The surface that the binder covered on the probable transcription termination protein NusA was a patchwork of helices, loops and strand edges. Hydrophobic side chains and a proline lay near its middle, with glycine-rich stretches of exposed backbone on either side and charged residues around the rim.

The target sequence was: MGVTLDDDARQYLAAFEDVTGVDGRDCLVTGGDGDDDRHARSNVAVSRSQSRSNSNSNSNSGSGERDRRNGAASAASEKRLLIVVANGRMGEAIGPDGRTVKRFEDRVGMPVRLVEDADDPATFVANALAPAAVYNVTISENEDTVAYVEVADEDRGVAIGSNGRTIEAARRLAERHFDVDDVQLI

The starting design, a 70-residue minibinder, was: MSEQSKKLKESYKKLSEISGKGEISDADLEFARSSLASLSKFEDELEGDPPMVNRALLLILYIFKRRREQ

Co-folded model of the target and the binder:
Amino acid sequence: MGVTLDDDARQYLAAFEDVTGVDGRDCLVTGGDGDDDRHARSNVAVSRSQSRSNSNSNSNSGSGERDRRNGAASAASEKRLLIVVANGRMGEAIGPDGRTVKRFEDRVGMPVRLVEDADDPATFVANALAPAAVYNVTISENEDTVAYVEVADEDRGVAIGSNGRTIEAARRLAERHFDVDDVQLI
Amino acid sequence: MSEQSKKLKESYKKLSEISGKGEISDADLEFARSSLASLSKFEDELEGDPPMVNRALLLILYIFKRRREQ
Repeated sequence: MGVTLDDDARQYLAAFEDVTGVDGRDCLVTGGDGDDDRHARSNVAVSRSQSRSNSNSNSNSGSGERDRRNGAASAASEKRLLIVVANGRMGEAIGPDGRTVKRFEDRVGMPVRLVEDADDPATFVANALAPAAVYNVTISENEDTVAYVEVADEDRGVAIGSNGRTIEAARRLAERHFDVDDVQLI
Repeated sequence: MSEQSKKLKESYKKLSEISGKGEISDADLEFARSSLASLSKFEDELEGDPPMVNRALLLILYIFKRRREQ
């Protein structure tokens, strides 16, 4: 059974295909209220007027967030759309000057990250960390299925991403598409 | 404006120019690689502009794809 798309994902993928002419295979919304706060309240309903929002607690899952700088209080709360793009079609989806993907970003009102689809988990995981230079991916299937990724030292920051958002997106996609339980940089 | 934000904007302009060329030269590819390394080094410090980082990464991806297909 492949991945399941909800109605919002189907609408984003339809728009992606309309704008870019490229087949999108999956779509996730990531980020959104991505503050790292101490208060975890996910069950508070938005009030009918002016809600007093309870900031939810941050779940720093796994080793994706190595060293968080406590610089700005309000940084990086933007949502990001994650699109899995048909194999071999990434250049077409981006377009020269990035103008094709920018037209799609303008249409959906949020930044977009593209991940190229692949038929095997090692290649897929490498694609999910692009453009970071990946030298090797080894899949270990002992008790858990873990992808161990060798990344060029100078590209580790891009592979992890601000607040770990890139490596966490890779983990989520790898689990969703290939039942890989974790992705770790070695 | 921080120096890293100013540098990102300058790199983005050049990446945009490179992406529109008919042919990606070795020097263009080196610039894209250097830009990637710079983003990797300072990504956590480029507060308040995650969309610009995302756009720069997309342009670098495009340049790499274009070069591979040349």

The binder's third helix lay across target I94, V101 and P131. Its second helix ran along target E154 to S162, and its first reached target D97. Every structure and every change in binding described here came from computer prediction, with nothing measured at the bench. Each step altered the best design so far, called the reference, and all swaps were in the binder.

## Step 1: S40->R

Binder S40, in the second helix, nestled against target D155, G157 and V158 and hydrogen-bonded to the backbone of E154, G157 and V158. With arginine there, predicted binding was reduced, and the swap was dropped. R40 touched only target G157, and binder L57 lost target V158. A long side chain probably could not fit so close to the target's backbone.

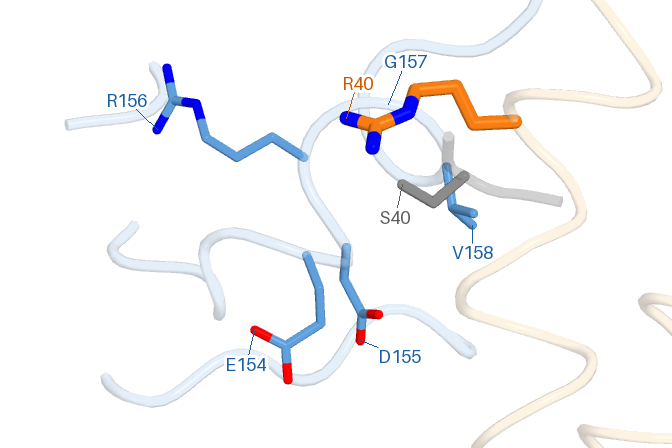
S40->R beside target E154 to V158, with the old side chain in gray, the new one in orange and target residues in blue. Each close-up shows one of several predicted models, with close polar atoms joined by dashes; a bond that most other predictions lack is treated as absent in the text.

## Step 2: L58->I

In the third helix, binder L58 rested on target V101 and L114. Isoleucine improved predicted binding, and this variant became the reference. I58 kept V101 and traded L114 for I94, while binder L57 lost target P131. Branching nearer the backbone may have suited this hydrophobic patch better.

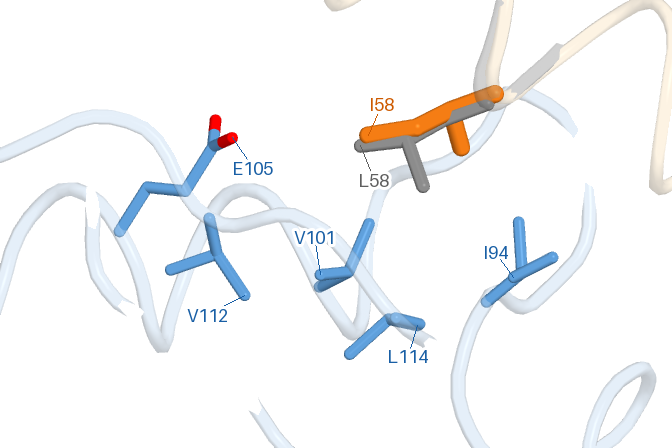
L58->I among target I94, V101, E105, V112 and L114.

## Step 3: I60->Y

Further along that helix, binder I60 leaned on target P131. The predicted effect of tyrosine was strongly negative, so isoleucine stayed. The variant could not be placed reliably on the target, which left no contacts to read. The ring may have been too bulky beside the proline.

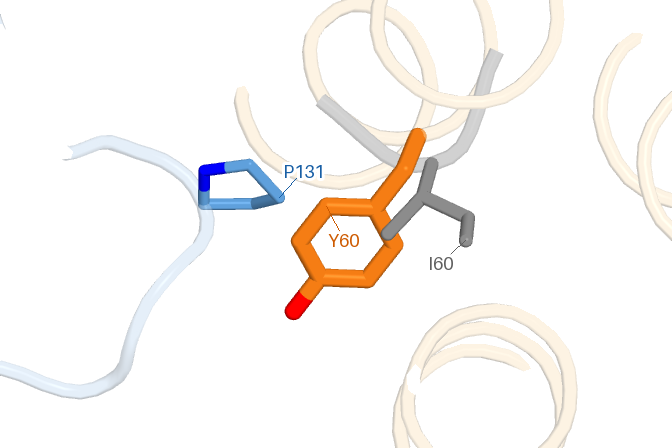
I60->Y next to target P131.

## Step 4: S16->L and I60->K

Binder S16, in the first helix, hydrogen-bonded to target D97, and I60 touched target P131. Swapping both sharply reduced predicted binding, and neither swap was kept. No dependable arrangement of the complex emerged. Leucine could not supply the hydroxyl's hydrogen bond, and lysine brought charge to a nonpolar contact, so either could have been responsible.

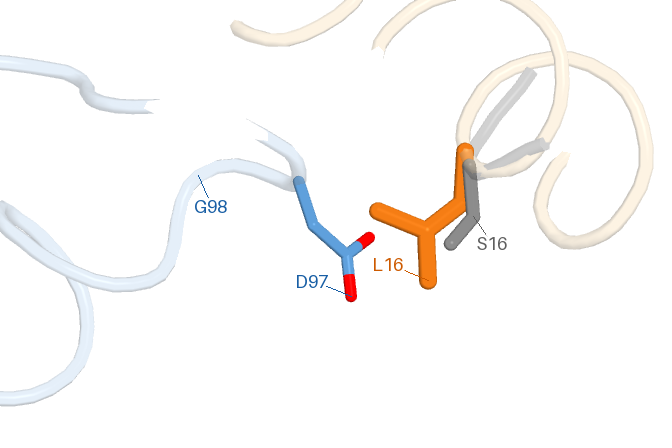
S16->L near target D97 and G98, with the variant laid onto the earlier design's pose.

## Step 5: L39->F

Binder L39, in the second helix, only grazed target V158. Phenylalanine was expected to hurt and was set aside. F39 found no lasting contact with the target, while binder S40 lost its packing against target G157 and binder E43 lost target G161. The larger ring perhaps nudged the helix away.

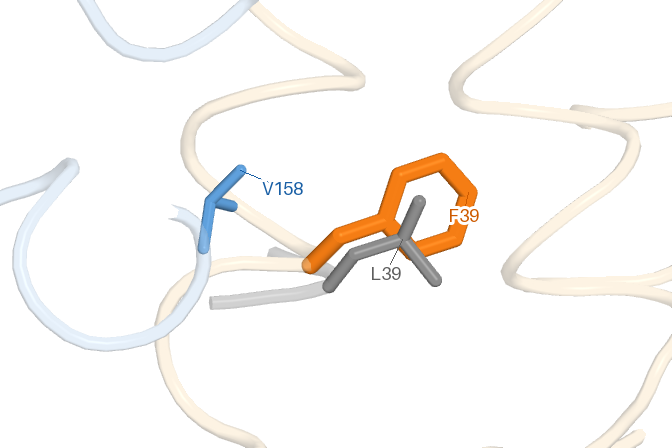
L39->F near target V158.

## Step 6: E43->F and L61->R

Binder E43 lay against target G161 and S162, hydrogen-bonding to the latter's backbone, while binder L61 sat on target M90 and I94. Together these swaps had a large negative predicted effect and were discarded. The model gave no trustworthy pose. A charge in the hydrophobic center was a plausible cause, though the phenylalanine could not be cleared.

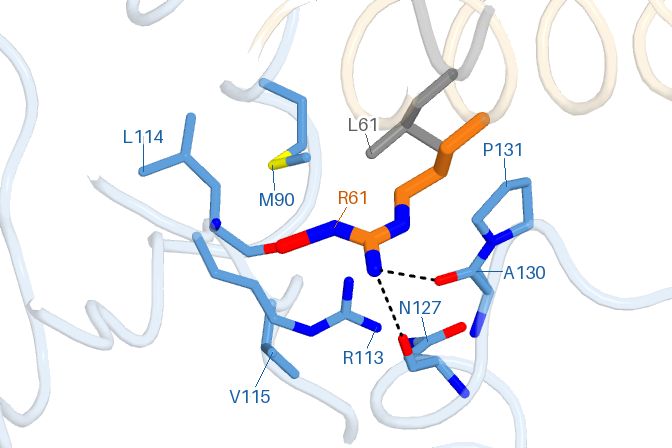
L61->R among target residues including M90, L114, A130 and P131.

## Step 7: A37->N

Binder A37, in the second helix, touched target E154. Predicted binding was greatly reduced with asparagine, and alanine remained. Yet N37 still touched E154, and binder L57 regained target P131. The contacts did not explain the loss.

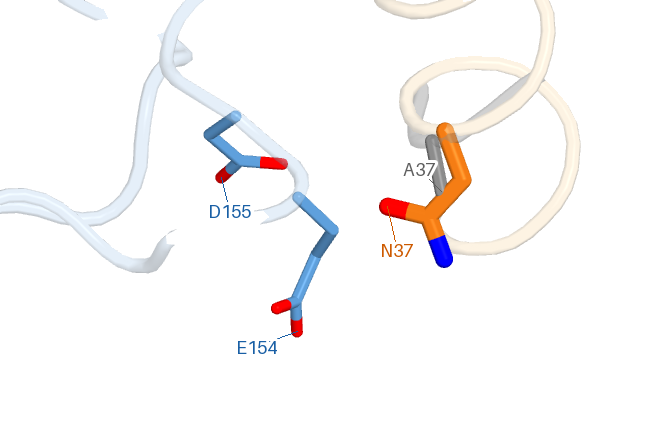
A37->N beside target E154 and D155.

## Step 8: L61->Y

This step changed only binder L61, the leucine against target M90 and I94. Tyrosine was expected to hurt binding, so the reference stood. Y61 met target M90 and A130 and hydrogen-bonded to E116, but the binder shifted. Despite some gains along the third helix, binder S16 and S19 lost their hydrogen bonds to target D97, and binder A37 left target E154. Making room for the ring apparently cost contacts elsewhere.

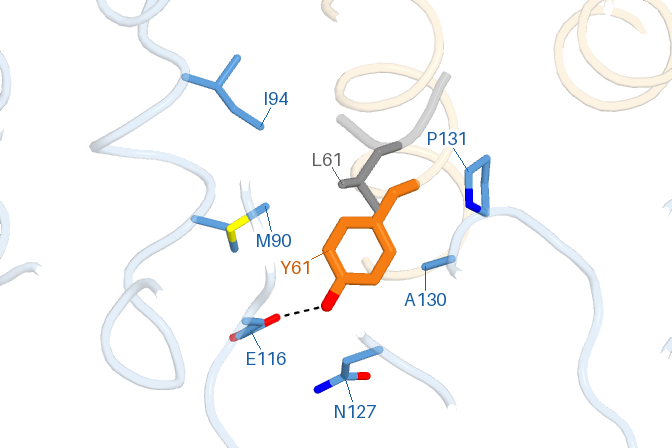
L61->Y among target residues including M90, I94, E116 and A130.

## Step 9: E30->A

Binder E30, in the second helix, had no regular partner on the target. Alanine left predicted binding essentially unchanged and was not adopted. A30 had no partner either, suggesting that this position lay outside the working interface.

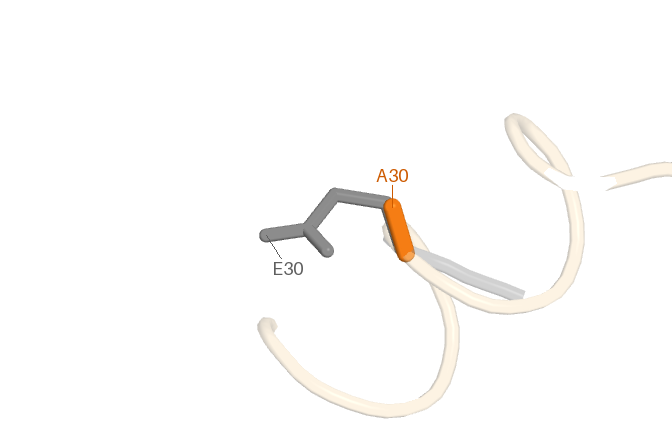
E30->A, with no target residue close enough to be drawn.

## Step 10: S40->H

Here histidine replaced binder S40, the serine tucked against the backbone of target E154 to V158. The predicted effect was negative, and serine was retained. H40 touched only target G157, while binder L36 lost target D155 and binder L57 exchanged target V158 for P131. A new salt bridge from binder D49 to target R80 did not make up the difference. As with arginine, crowding seemed likely.

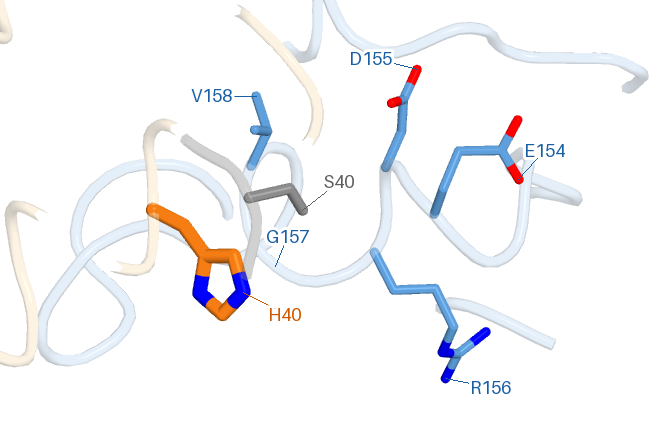
S40->H beside target E154 to V158.

## Step 11: Y62->M

Binder Y62, in the third helix, spread across target G91, I94, G95 and P96. Methionine was expected to hurt badly and was not carried forward. M62 reached only I94, which binder L61 lost, and the first helix's hydrogen bonds to target D97 rearranged. A flat ring probably covered this glycine and proline surface in a way that a thin, flexible chain could not.

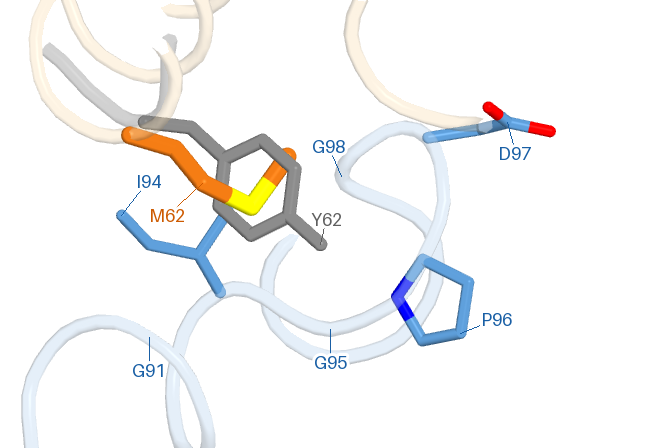
Y62->M near target G91, I94, G95 and P96.

## Step 12: S40->G and F64->Y

Binder S40 hydrogen-bonded to the backbone around target G157, and binder F64, in the third helix, rested on target P131. With both swapped, predicted binding was about the same, and the reference stayed. G40 merely brushed target E154, G157 and V158, while Y64 kept P131 and binder L57 regained it. Smallness may therefore have mattered more at position 40 than hydrogen bonding, unless the tyrosine offset a loss.

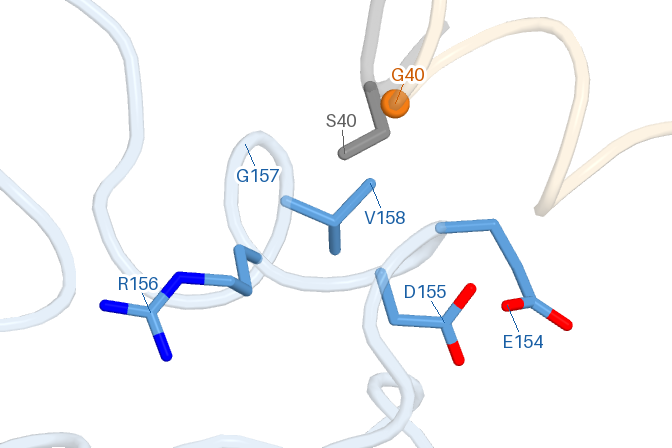
S40->G beside target E154 to V158.

## Step 13: S16->G and A37->Y

Binder S16 offered its hydroxyl to target D97, and binder A37 sat against target E154. The pair cut predicted binding steeply and was abandoned. With no credible docked structure, the cause remained open. The missing hydroxyl, a helix loosened by glycine, or bulk at position 37 could each have contributed.

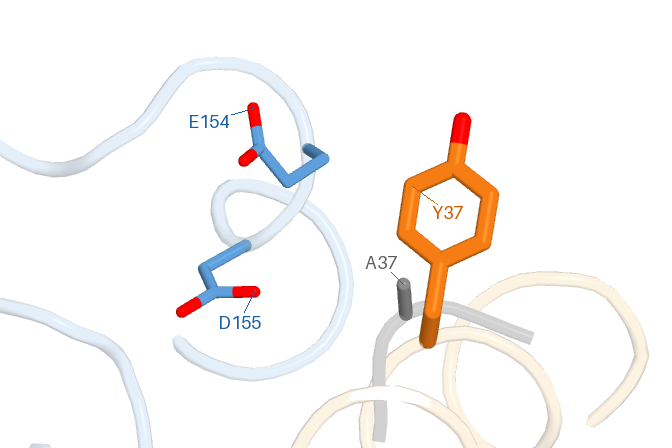
A37->Y next to target E154 and D155.

## Step 14: P50->D

At the start of the third helix, binder P50 made glancing contact with target R165. Aspartate had a positive predicted effect and entered the reference. D50 formed no consistent contact in this variant, so the contacts did not account for the gain. Attraction to the nearby arginine was one possibility, and aspartate also generally suits the beginning of a helix.

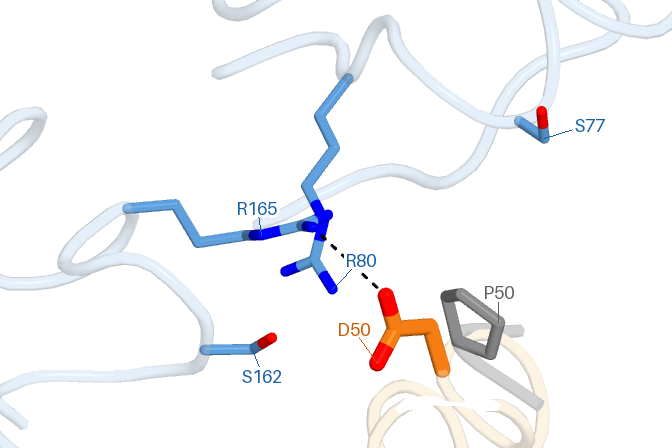
P50->D near target S77, R80, S162 and R165.

## Step 15: G20->K and P51->Y

Neither binder G20, in the first helix, nor binder P51, in the third, held any persistent contact with the target. Predicted binding was improved by the two swaps, and both were carried forward. K20 lay against target D97, Y51 skimmed target K102, and binder R55 gained a hydrogen bond to the backbone of target G98. A positive charge near D97 made chemical sense, but neither swap was tested alone.

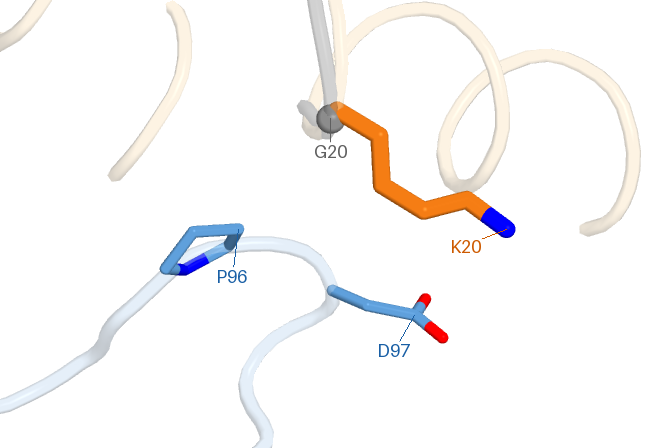
G20->K beside target P96 and D97.

## Step 16: I58->Q and L61->I

Binder I58 sat on target I94 and V101, and binder L61 on target M90, I94 and P131. The combined predicted effect was heavily negative, and the pair was rejected. Q58 scarcely reached I94, and I61 scarcely reached P131. The binder shifted, pulling its S16, S19 and K20 off target D97, although its Y12 gained a hydrogen bond there. Binder E30 also came near the like-charged target E154. A polar amide in the hydrophobic patch may have been to blame, but this step could not separate the swaps.

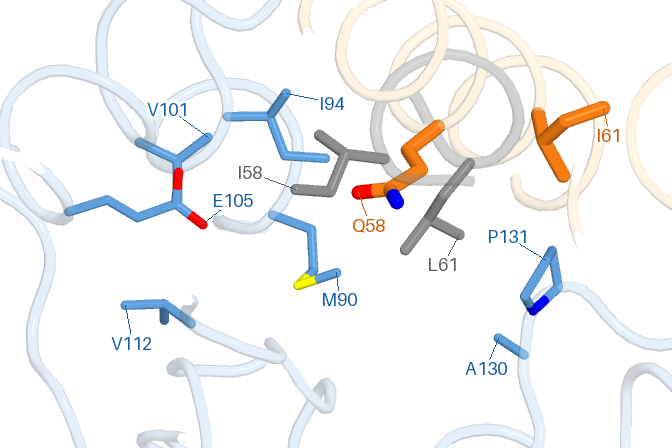
L61->I and I58->Q among target residues including M90, I94, V101 and P131.

## Step 17: Y12->K

Binder Y12, in the first helix, touched target D97 only lightly. Lysine was expected to hurt severely, so tyrosine stayed. The complex had no reliable predicted arrangement, and so faint an original contact did not explain this. The ring may have helped hold the binder's own helices together.

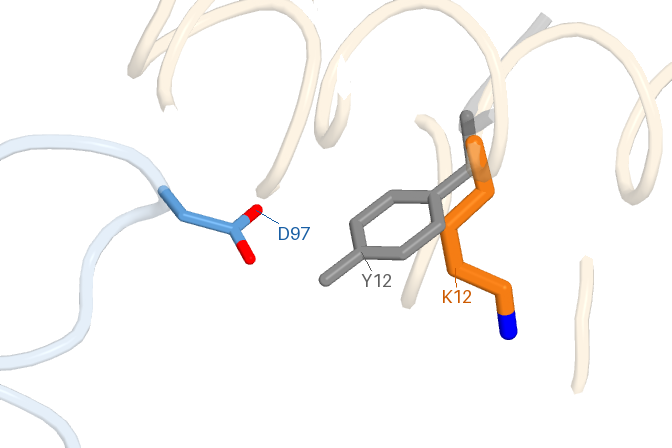
Y12->K near target D97, with the variant laid onto the earlier design's pose.

## Step 18: E43->L and L61->I

Binder E43 hydrogen-bonded to the backbone of target S162, and binder L61 lay on target M90, I94 and P131. These swaps improved predicted binding and gave a new reference. L43 settled against target G161, I61 met target I94, A130 and P131, and binder S40 added a hydrogen bond to the backbone of target D155. Closer nonpolar packing may have helped, though the credit could not be divided. Since I61 was tolerated here, glutamine became the likelier culprit in step 16.

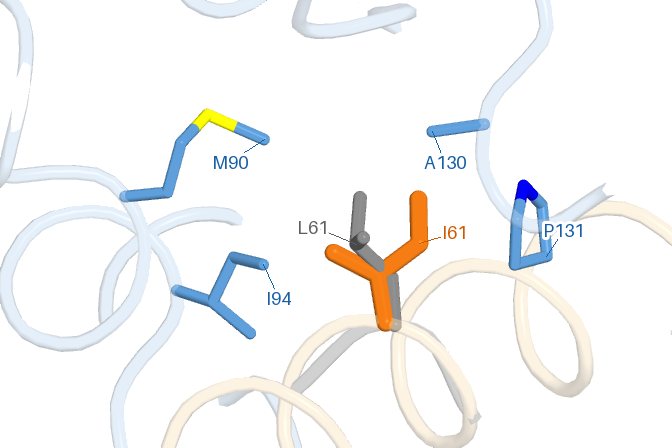
L61->I among target M90, I94, A130 and P131.

## What the predictions favored

The best design overall carried G20->K, E43->L, P50->D, P51->Y, L58->I and L61->I. Its predicted binding was greatly improved over the start, and its interface was modelled with confidence.

Its sequence was: MSEQSKKLKESYKKLSEISKKGEISDADLEFARSSLASLSKFLDELEGDDYMVNRALILIIYIFKRRREQ

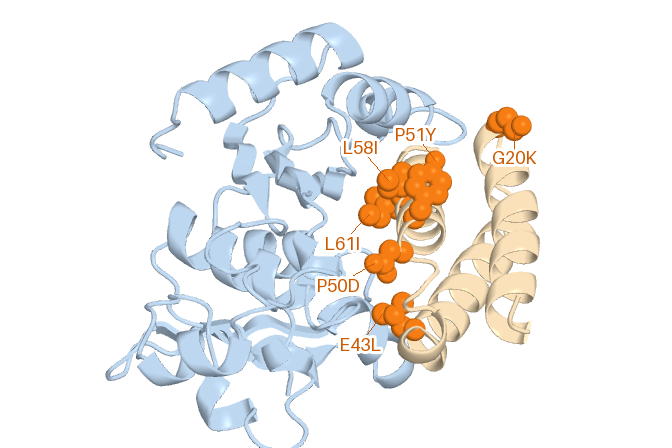
The whole final complex, with the target in pale blue, the binder in pale orange and the side chains that differ from the start as orange spheres.

At the center, the predictions favored branched hydrophobic side chains at binder positions 58, 60 and 61, against target I94, V101, A130 and P131. They also favored an aromatic ring at binder 62, over target G91, G95 and P96, while either phenylalanine or tyrosine appeared acceptable at binder 64. Along target E154 to V158, small residues fared best, with alanine at binder 37 and serine, or perhaps glycine, at 40. Leucine at binder 43 lay against target G161.

At the rim, the favored design offered complementary polar groups. Binder S16, S19 and K20 gathered around target D97, and binder D50, R55 and K65 formed salt bridges with target R165, E105 and E116, respectively, though none of these contacts was shown to help on its own.

The predictions argued against larger side chains at binder 37, 39 and 40, tyrosine at 60 or 61, and giving up the tyrosines at 12 and 62. Less certainly, because those swaps came in pairs, they argued against removing the serine at 16 or putting polar or charged groups at 58, 60 and 61.